The target is a carrier domain-containing protein from Devosia.

Target sequence: MSLDERACVIVGEALNCPGAIAIGADMSSVAAWDSLGHMAIVAGIENELGRNLTAEQIASITSVRRVAELLGG

Starting antibody Fv, with heavy chain (HC) and light chain (LC) each numbered sequentially: VH: QVQLQQPGADLVRPGVSVKLSCKASGYTFTDSIMNWVKQRPGQGLEWIGMIFPLQGNARLSQKFKDKATLTVDKSSSTAYMQLSSPTSEDSAVYYCARIGLSTTVMDYWGQGTLVTVSA VL: DIVLTQSPASLTVSLGQRATISCRASKSVYYFGKNYLEWYQQKPGQPPKLLIYRASNLESGIPARFSGSGSRTDFTLTINPVEADDVATYYCQQLGVSSITFGGGTKLEIK

Backbone model:
């Protein structure tokens, strides 16, 4: 599974929108993406990586493409 | 070092909106999520909602979506909660509590503001 | 919303004995490999204080006589041995994908 596909899955599951999240989606295009949704996305990324993100990295998560970038290291 | 400073008390007239403050220090305000929690005398804890200070996005519990409004002032590192149309049911201690973005837990709490809605 | 049911509502134990507090969730709190279940202590006139995070991790500065266990829907806070300083109300809390909720609390007293 590509990093882009994996990012879409992580965000979709975190926001309770499985299968509905495209790689081009972001905070402005996804209504479920709010404060709690952001926290759920962070939990998904950290579980995937097996490590914690920095506060700067967490604050940068505003799009699915950014999630894919974080998954690639 | 992390501190969340809240006024100790606020006396409120029924129907007159009140805005509670929570001033953060000892950390980068935008690196956390601020939460508000209600506790009536002798009662348990109720989550009101949360706000992400960087974007200003907020999420409120269903019970409080028409009662509370959450805002932040990034320049003063202060979170606010406004209670609309207060009634005696709104008399409670209101805590602010942060969730650190890396920890994802409410690790620091303010001392709480006792709101009393006069009859 | 996930309902957290704590039992008992109150308990009385002797100094040096074990206290066990239960928290049952109406739905699993297990997300992305972690149980998002916290335990807090609240003494009269004070804000809650974090004891245990993610079901079983002891917060820094909390005595090792506090421990948490459980998974998915069934969780336990254990205090062993109980000391006088432990007189307080204890709350569980979950962080879900849609909301945060607290249990109803368990008041610990020493006989």
């Amino acid at each position: 599974m590509s990093l882009d596909e994996r990012a879409c899955v992580i965000v979709g599951e975190a926001l309770n929108c499985p299968g509905a999240i495209a790689i081009g989606a972001d905070m402005s295009s996804v209504a479920a993406w709010d404060s709690l949704g952001h926290m759920a996305i962070v939990a998904g990324i950290e579980n995937e990586l097996g490590r914690n993100l920095t506060a700067e990295q967490i604050a940068s998560i505003t799009s699915v493409r950014r999630v894919a970038e974080l998954l690639g290291g | 070092q992390v501190q969340l400073q809240q006024p100790g008390a606020d006396l409120v007239r029924p129907g007159v909106s009140v805005k509670l403050s929570c001033k953060a220090s000892g950390y980068t305000f935008t690196d956390s999520i601020m939460n508000w929690v209600k506790q009536r005398p002798g009662q348990g804890l109720e989550w009101i909602g949360m706000i992400f200070p960087l974007q200003g996005n907020a999420r409120l519990s269903q019970k409080f979506k028409d009662k509370a409004t959450l805002t932040v002032d990034k320049s003063s590192s202060t979170a606010y909660m406004q209670l609309s149309s207060p009634t005696s049911e709104d008399s409670a201690v209101y805590y602010c509590a942060r969730i650190g973005l890396s920890t994802t837990v409410m690790d620091y709490w303010g001392q709480g503001t006792l709101v009393t809605v006069s009859a | 919303d996930i309902v957290l049911t704590q039992s008992p509502a109150s308990l009385t134990v002797s100094l040096g004995q074990r206290a066990t507090i239960s928290c049952r969730a109406s739905k699993s709190v297990y997300y992305f490999g972690k149980n998002y279940l916290e335990w807090y202590q609240q003494k009269p006139g004070q804000p809650p204080k974090l004891l245990i995070y993610r079901a079983s991790n002891l917060e820094s500065g909390i005595p090792a006589r506090f421990s948490g266990s459980g998974s998915r829907t069934d969780f336990t806070l254990t205090i062993n041995p109980v000391e006088a300083d432990d007189v307080a109300t204890y709350y569980c809390q979950q962080l879900g994908v849609s909301s945060i909720t607290f249990g109803g609390g368990t008041k610990l007293e020493i006989k």

All structures and binding effects described here come from computation, and none has been measured.

The first variant changes HC isoleucine 51 to leucine, LC phenylalanine 32 to tyrosine and LC tyrosine 36 to phenylalanine. It ranks worse than the parent sequence, meaning the best design so far, which here is the starting Fv. These conservative substitutions move a branch point in CDR-H2 and add one ring hydroxyl while removing another in CDR-L1. Neither antibody settles into a reliable position on the target, so no contact explains the loss, and the substitutions are dropped.

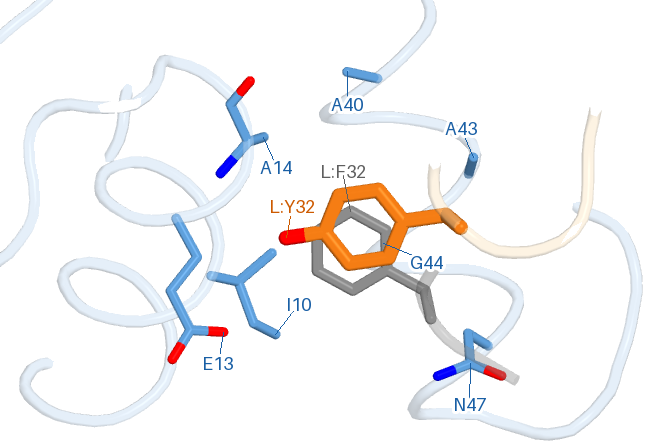
LC phenylalanine 32 to tyrosine near target Ile10, Glu13, Ala14, Ala40, Ala43, Gly44 and Asn47, with the old side chain gray, the new one orange and target residues blue. Each close-up shows one of several predicted models, with close polar atoms joined by dashes; only those that persist from model to model count as bonds in the text.

Predicted affinity falls when HC leucine 101 to isoleucine is paired with LC serine 99 to isoleucine. Both put a hydrophobic, beta-branched side chain into a CDR3 loop, in the LC at the expense of a small polar one. The binding mode is uncertain before and after, and the parent sequence stays.

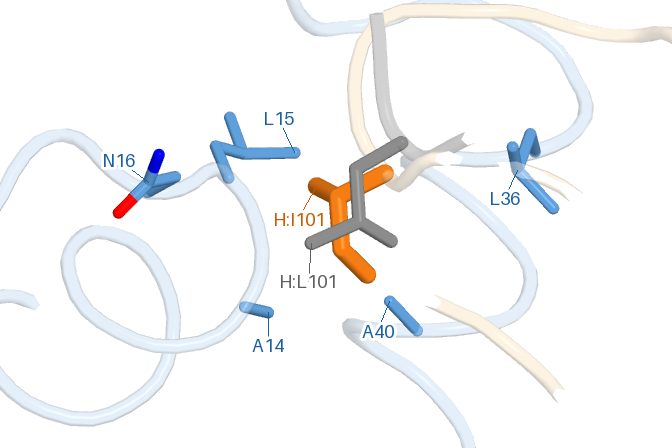
HC leucine 101 to isoleucine, with the old binder laid onto the new pose, beside target Ala14, Leu15, Asn16, Leu36 and Ala40.

HC alanine 58 to threonine, on its own, leaves the prediction about level. It adds a hydroxyl and a little bulk to CDR-H2, but the antibody still has no dependable placement on the target. The substitution is not kept.

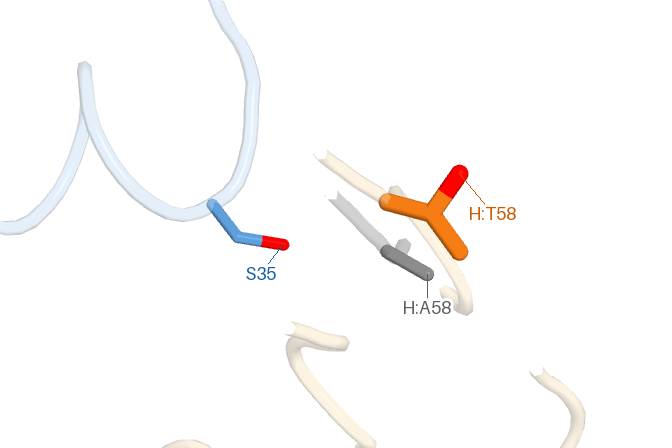
HC alanine 58 to threonine, drawn with target Ser35.

A variant combining HC arginine 59 to tyrosine with LC phenylalanine 32 to serine comes out behind in the prediction. CDR-H2 gives up a positive charge and CDR-L1 an aromatic ring. Either could matter, but the complex is too uncertain to say which, and both original residues remain.

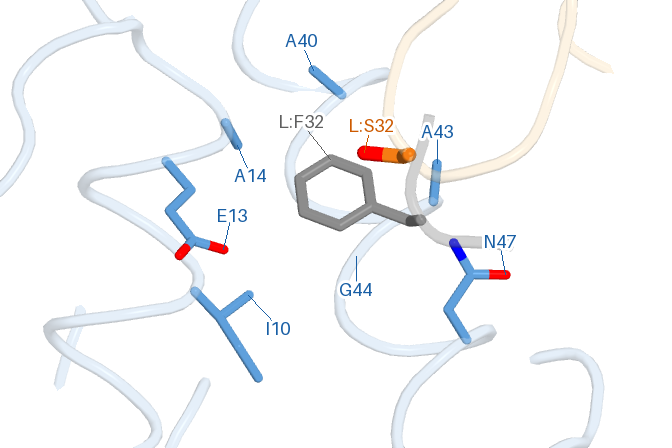
LC phenylalanine 32 to serine, with target Ile10, Glu13, Ala14, Ala40, Ala43, Gly44 and Asn47.

Changing LC serine 99 to glycine makes little difference to predicted binding. Removing the side chain should make CDR-L3 more flexible, yet no well-defined complex emerges, and the parent sequence keeps its serine.

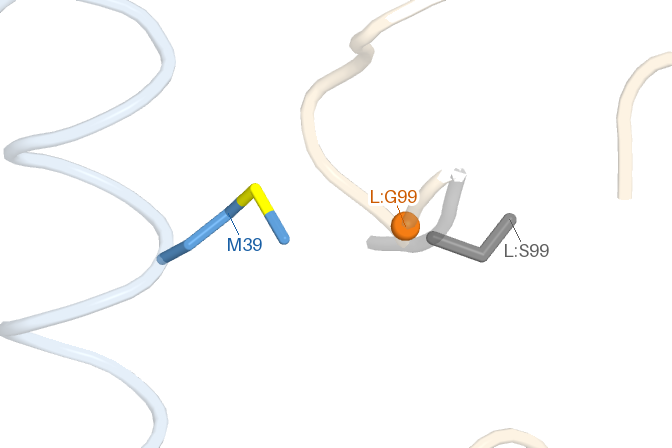
LC serine 99 to glycine, with the old binder laid onto the new pose and target Met39 drawn.

Together, HC aspartate 31 to glycine, LC phenylalanine 32 to tryptophan and LC valine 97 to threonine are expected to hurt. They remove a negative charge from CDR-H1, enlarge a ring in CDR-L1 and make CDR-L3 more polar. With no trustworthy pose on either side, the cause cannot be traced, and all three are discarded.

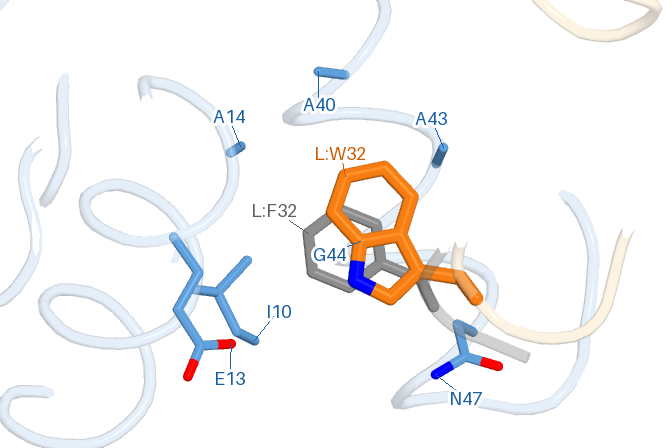
LC phenylalanine 32 to tryptophan, shown with target Ile10, Glu13, Ala14, Ala40, Ala43, Gly44 and Asn47.

With HC leucine 101 to phenylalanine, predicted affinity rises. The leucine version has no reliable pose, whereas the new CDR-H3 ring lies against target His38, Ala55, Ile58 and Ala59. These helical residues offer a largely nonpolar surface, and a broad, rigid ring plausibly covers it well enough to anchor the antibody. This variant becomes the parent sequence.

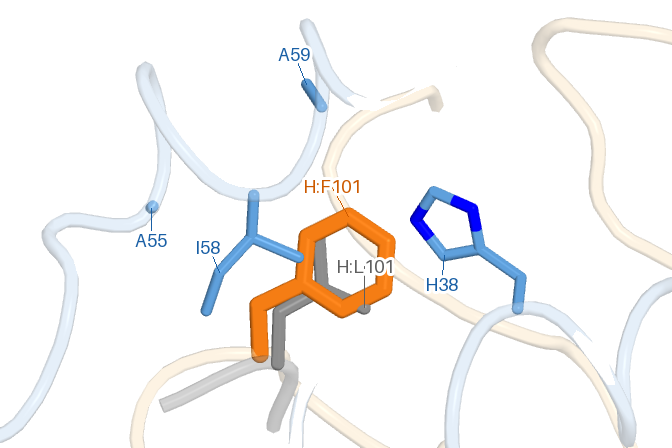
HC leucine 101 to phenylalanine among target His38, Ala55, Ile58 and Ala59.

The variant with HC arginine 59 to lysine is predicted to bind worse. In the parent sequence, this CDR-H2 arginine forms a salt bridge with target Asp34 and rests against both that residue and Leu36. With lysine, the pose becomes uncertain again. Since the charge is preserved, the likely difference is arginine's flat guanidinium group, which offers more hydrogen-bond donors and a wider packing face. Arginine is retained.

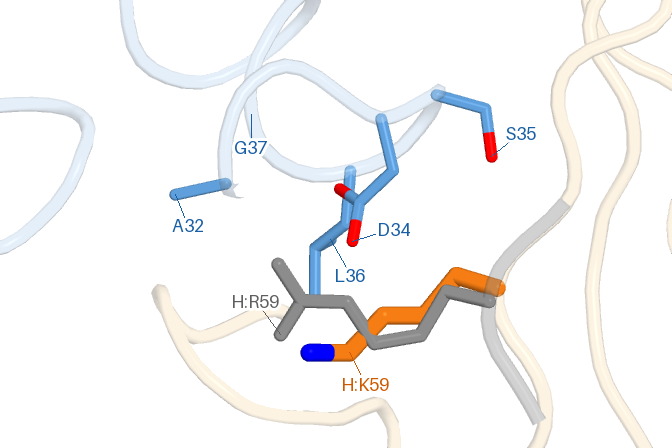
HC arginine 59 to lysine next to target Ala32, Asp34, Ser35, Leu36 and Gly37.

HC glutamine 55 to phenylalanine ranks worse as a single substitution. The CDR-H2 glutamine lies against target Met27, while the variant cannot be placed with confidence. An aromatic ring is ordinarily a good partner for methionine, so the old contact does not explain this result. The parent sequence is unchanged.

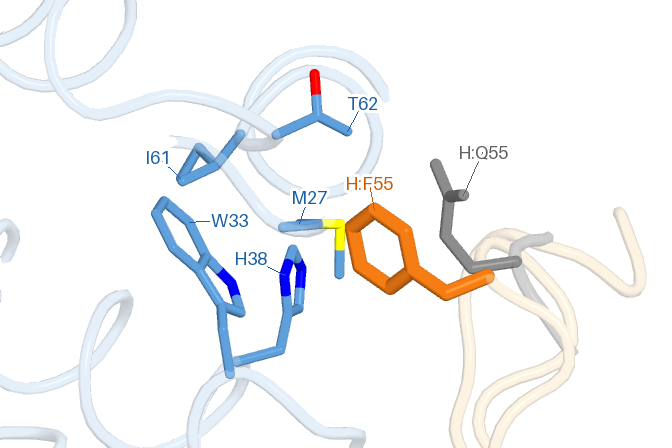
HC glutamine 55 to phenylalanine, with the variant laid onto the earlier design's pose, near target Met27, Trp33, His38, Ile61 and Thr62.

The next variant combines three HC substitutions: isoleucine 33 to threonine, glutamine 55 to phenylalanine and threonine 104 to phenylalanine. It comes out far ahead in the prediction. In CDR-H1, the smaller Thr33 keeps the isoleucine's contact with target Met39 but lets go of Ser35. HC Phe55 keeps target Met27 and adds Thr62. In CDR-H3, where Thr104 only grazes target Met39, Phe104 sits against Met39, Val42 and Ala43, a hydrophobic stretch of helix well suited to a ring.

The pose also shifts, bringing HC Leu54 onto target Ala59, HC Asn57 onto Ser35 and HC Phe101 onto Val42. Broader nonpolar coverage is a reasonable explanation for the gain, though no single substitution can take the credit. Phe55 is unfavorable alone, so any benefit it brings seems to depend on its companions or on the new pose. All three enter the parent sequence.

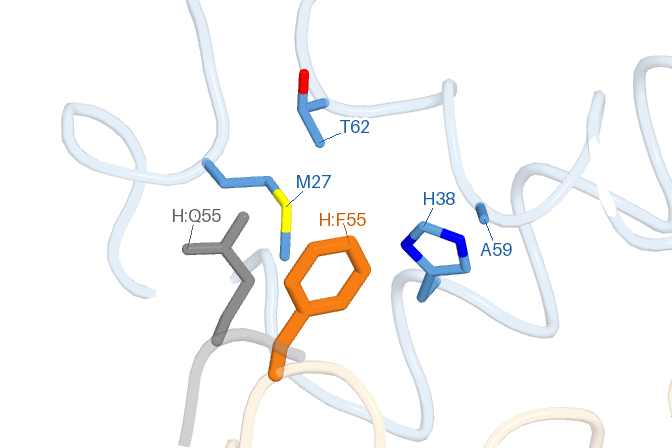
HC glutamine 55 to phenylalanine, with target Met27, His38, Ala59 and Thr62.

Predicted affinity falls with HC isoleucine 99 to tryptophan. The CDR-H3 isoleucine touches target Met39, but the tryptophan meets Ser35 instead, and the antibody shifts. HC Thr33 and HC Met50 both lose target Met39, and Met50 also loses its backbone hydrogen bond with Ser35. In exchange, HC Thr33 contacts and hydrogen-bonds to target Ser35, and HC Phe52 reaches Met27. The indole is probably too bulky here, disturbing the cluster around Met39 at a cost the new contacts do not repay. Isoleucine stays.

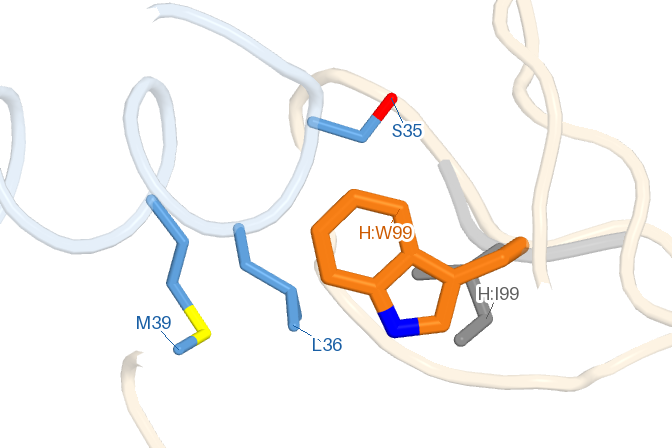
HC isoleucine 99 to tryptophan, with the old binder laid onto the new pose, beside target Ser35, Leu36 and Met39.

LC tyrosine 31 to serine is expected to help. Neither residue makes a lasting contact with the target, so the contacts offer no explanation. An indirect effect on CDR-L1, which carries the neighboring Phe32, is possible but unproven. The serine is carried forward.

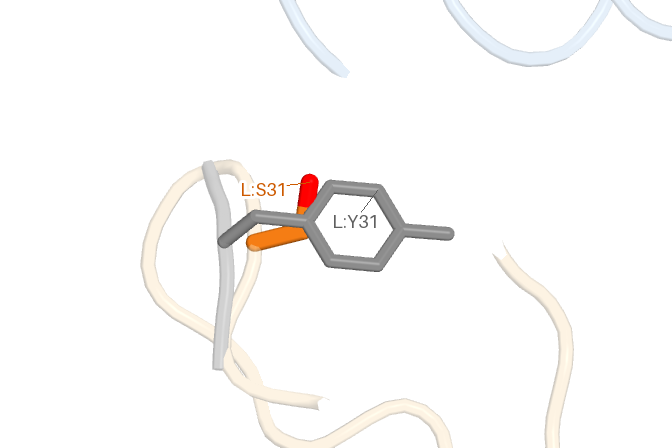
LC tyrosine 31 to serine, with no target residue close enough to be drawn.

A variant carrying HC phenylalanine 101 to tyrosine, LC phenylalanine 32 to arginine and LC glycine 33 to asparagine is predicted to bind far worse. In the parent sequence, HC Phe101 nestles among target His38, Met39, Val42 and Ile58. LC Phe32 covers target Glu13, Ala14, Ala40, Ala43, Gly44 and Asn47, while LC Gly33 just brushes Asn47. The variant has no dependable pose.

A hydroxyl at HC 101 may be hard to bury, a charged arginine may suit an alanine- and glycine-rich surface poorly despite nearby Glu13, and replacing glycine may strain CDR-L1. These possibilities cannot be separated, and none of the substitutions is kept.

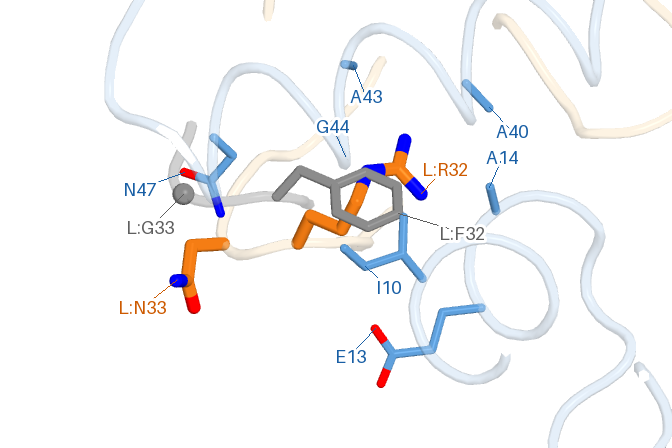
LC phenylalanine 32 to arginine and glycine 33 to asparagine, near target Ile10, Glu13, Ala14, Ala40, Ala43, Gly44 and Asn47.

HC alanine 58 to threonine together with HC glycine 100 to threonine ranks far better. Position 58 only skims target Asp34 and Ser35 with either side chain. In CDR-H3, Gly100 has no steady partner, and Thr100 makes just a glancing contact with target Met39. So little new contact does not account for so large a gain. Threonine in place of glycine may stiffen the loop that presents HC Ile99, Phe101 and Phe104. However, the earlier neutral result for Thr58 comes from an antibody with no settled pose, so it cannot assign the gain to Thr100. Both join the parent sequence.

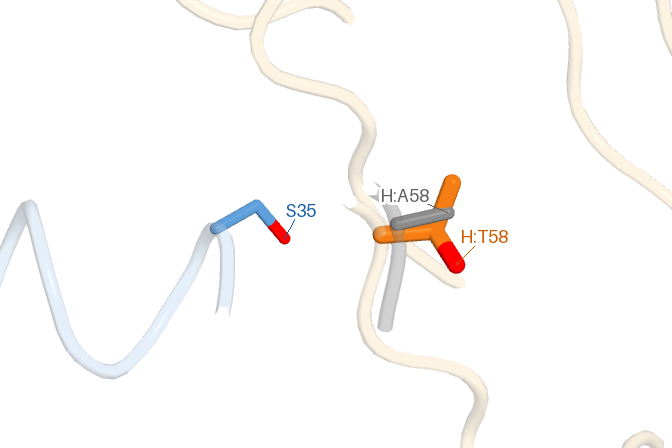
HC alanine 58 to threonine, alongside target Ser35.

Returning HC phenylalanine 101 to leucine comes out behind in the prediction. Leucine holds on to target Met39 and Ile58 but loses His38 and Val42, and a new contact between LC Phe32 and target Ala40 does not make up the difference. This agrees with the earlier substitution in the opposite direction and suggests that the site rewards the ring's breadth as well as its hydrophobicity. Phenylalanine stays.

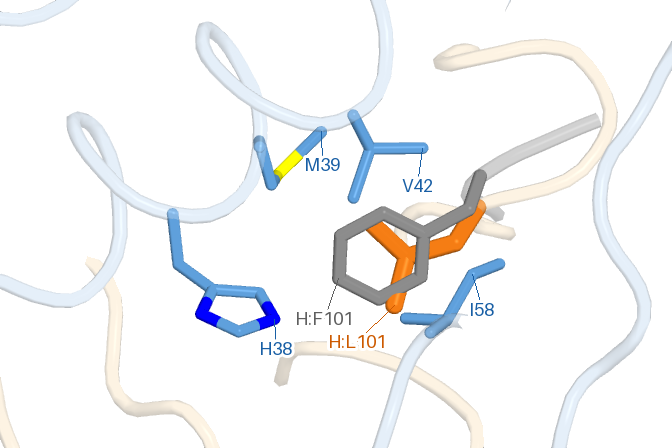
HC phenylalanine 101 to leucine, with target His38, Met39, Val42 and Ile58.

The best design overall carries HC Thr33, Phe55, Thr58, Thr100, Phe101 and Phe104, along with LC Ser31. It ranks far better than the starting Fv, and its interface is modelled with confidence.

Its sequence is: VH: QVQLQQPGADLVRPGVSVKLSCKASGYTFTDSTMNWVKQRPGQGLEWIGMIFPLFGNTRLSQKFKDKATLTVDKSSSTAYMQLSSPTSEDSAVYYCARITFSTFVMDYWGQGTLVTVSA VL: DIVLTQSPASLTVSLGQRATISCRASKSVYSFGKNYLEWYQQKPGQPPKLLIYRASNLESGIPARFSGSGSRTDFTLTINPVEADDVATYYCQQLGVSSITFGGGTKLEIK

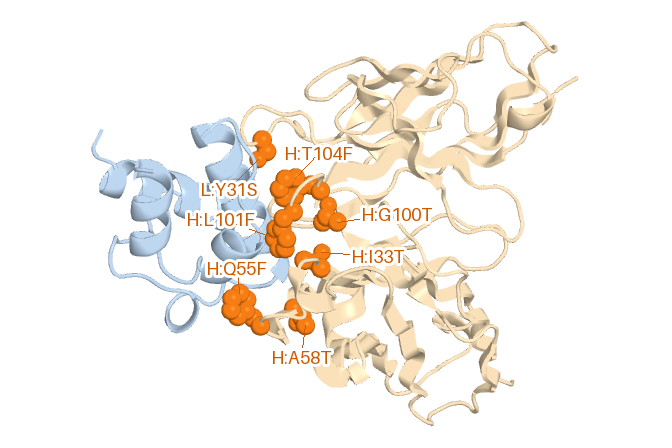
The whole final complex, with the target pale blue, the binder pale orange and the side chains that differ from the start as orange spheres.

The predictions favor a binder that wraps the helix around target Met39 in mostly nonpolar side chains. HC Thr33, Met50, Ile99, Phe101 and Phe104 all converge on that methionine. Phenylalanine at HC 101, which also reaches target His38, Val42 and Ile58, is the best-supported choice, while HC 99 does better with a compact aliphatic side chain than with tryptophan. HC Phe104 extends the coverage to target Ala43, and HC Phe55 covers Met27, His38 and Thr62, though the evidence supports these rings only in combination with Thr33. HC Phe52 adds packing at target Ser35 and His38, and HC Leu54 at Ala59.

At the polar edge, the models favor arginine at HC 59 for its salt bridge to target Asp34, with HC Arg59 and Met50 each making a backbone hydrogen bond with Ser35. LC Phe32 spans target Glu13, Ala14, Ala43, Gly44 and Asn47, and LC Val97 meets Ala14 and Asn16. Every variant that replaces Phe32 ranks worse, although each carries other substitutions too. Serine at LC 31 and the threonine pair at HC 58 and 100 are favored despite making little or no contact. The predictions argue against lysine at HC 59, leucine at HC 101, bulk at HC 99 and, more tentatively, polar or charged replacements for HC Phe101 and LC Phe32.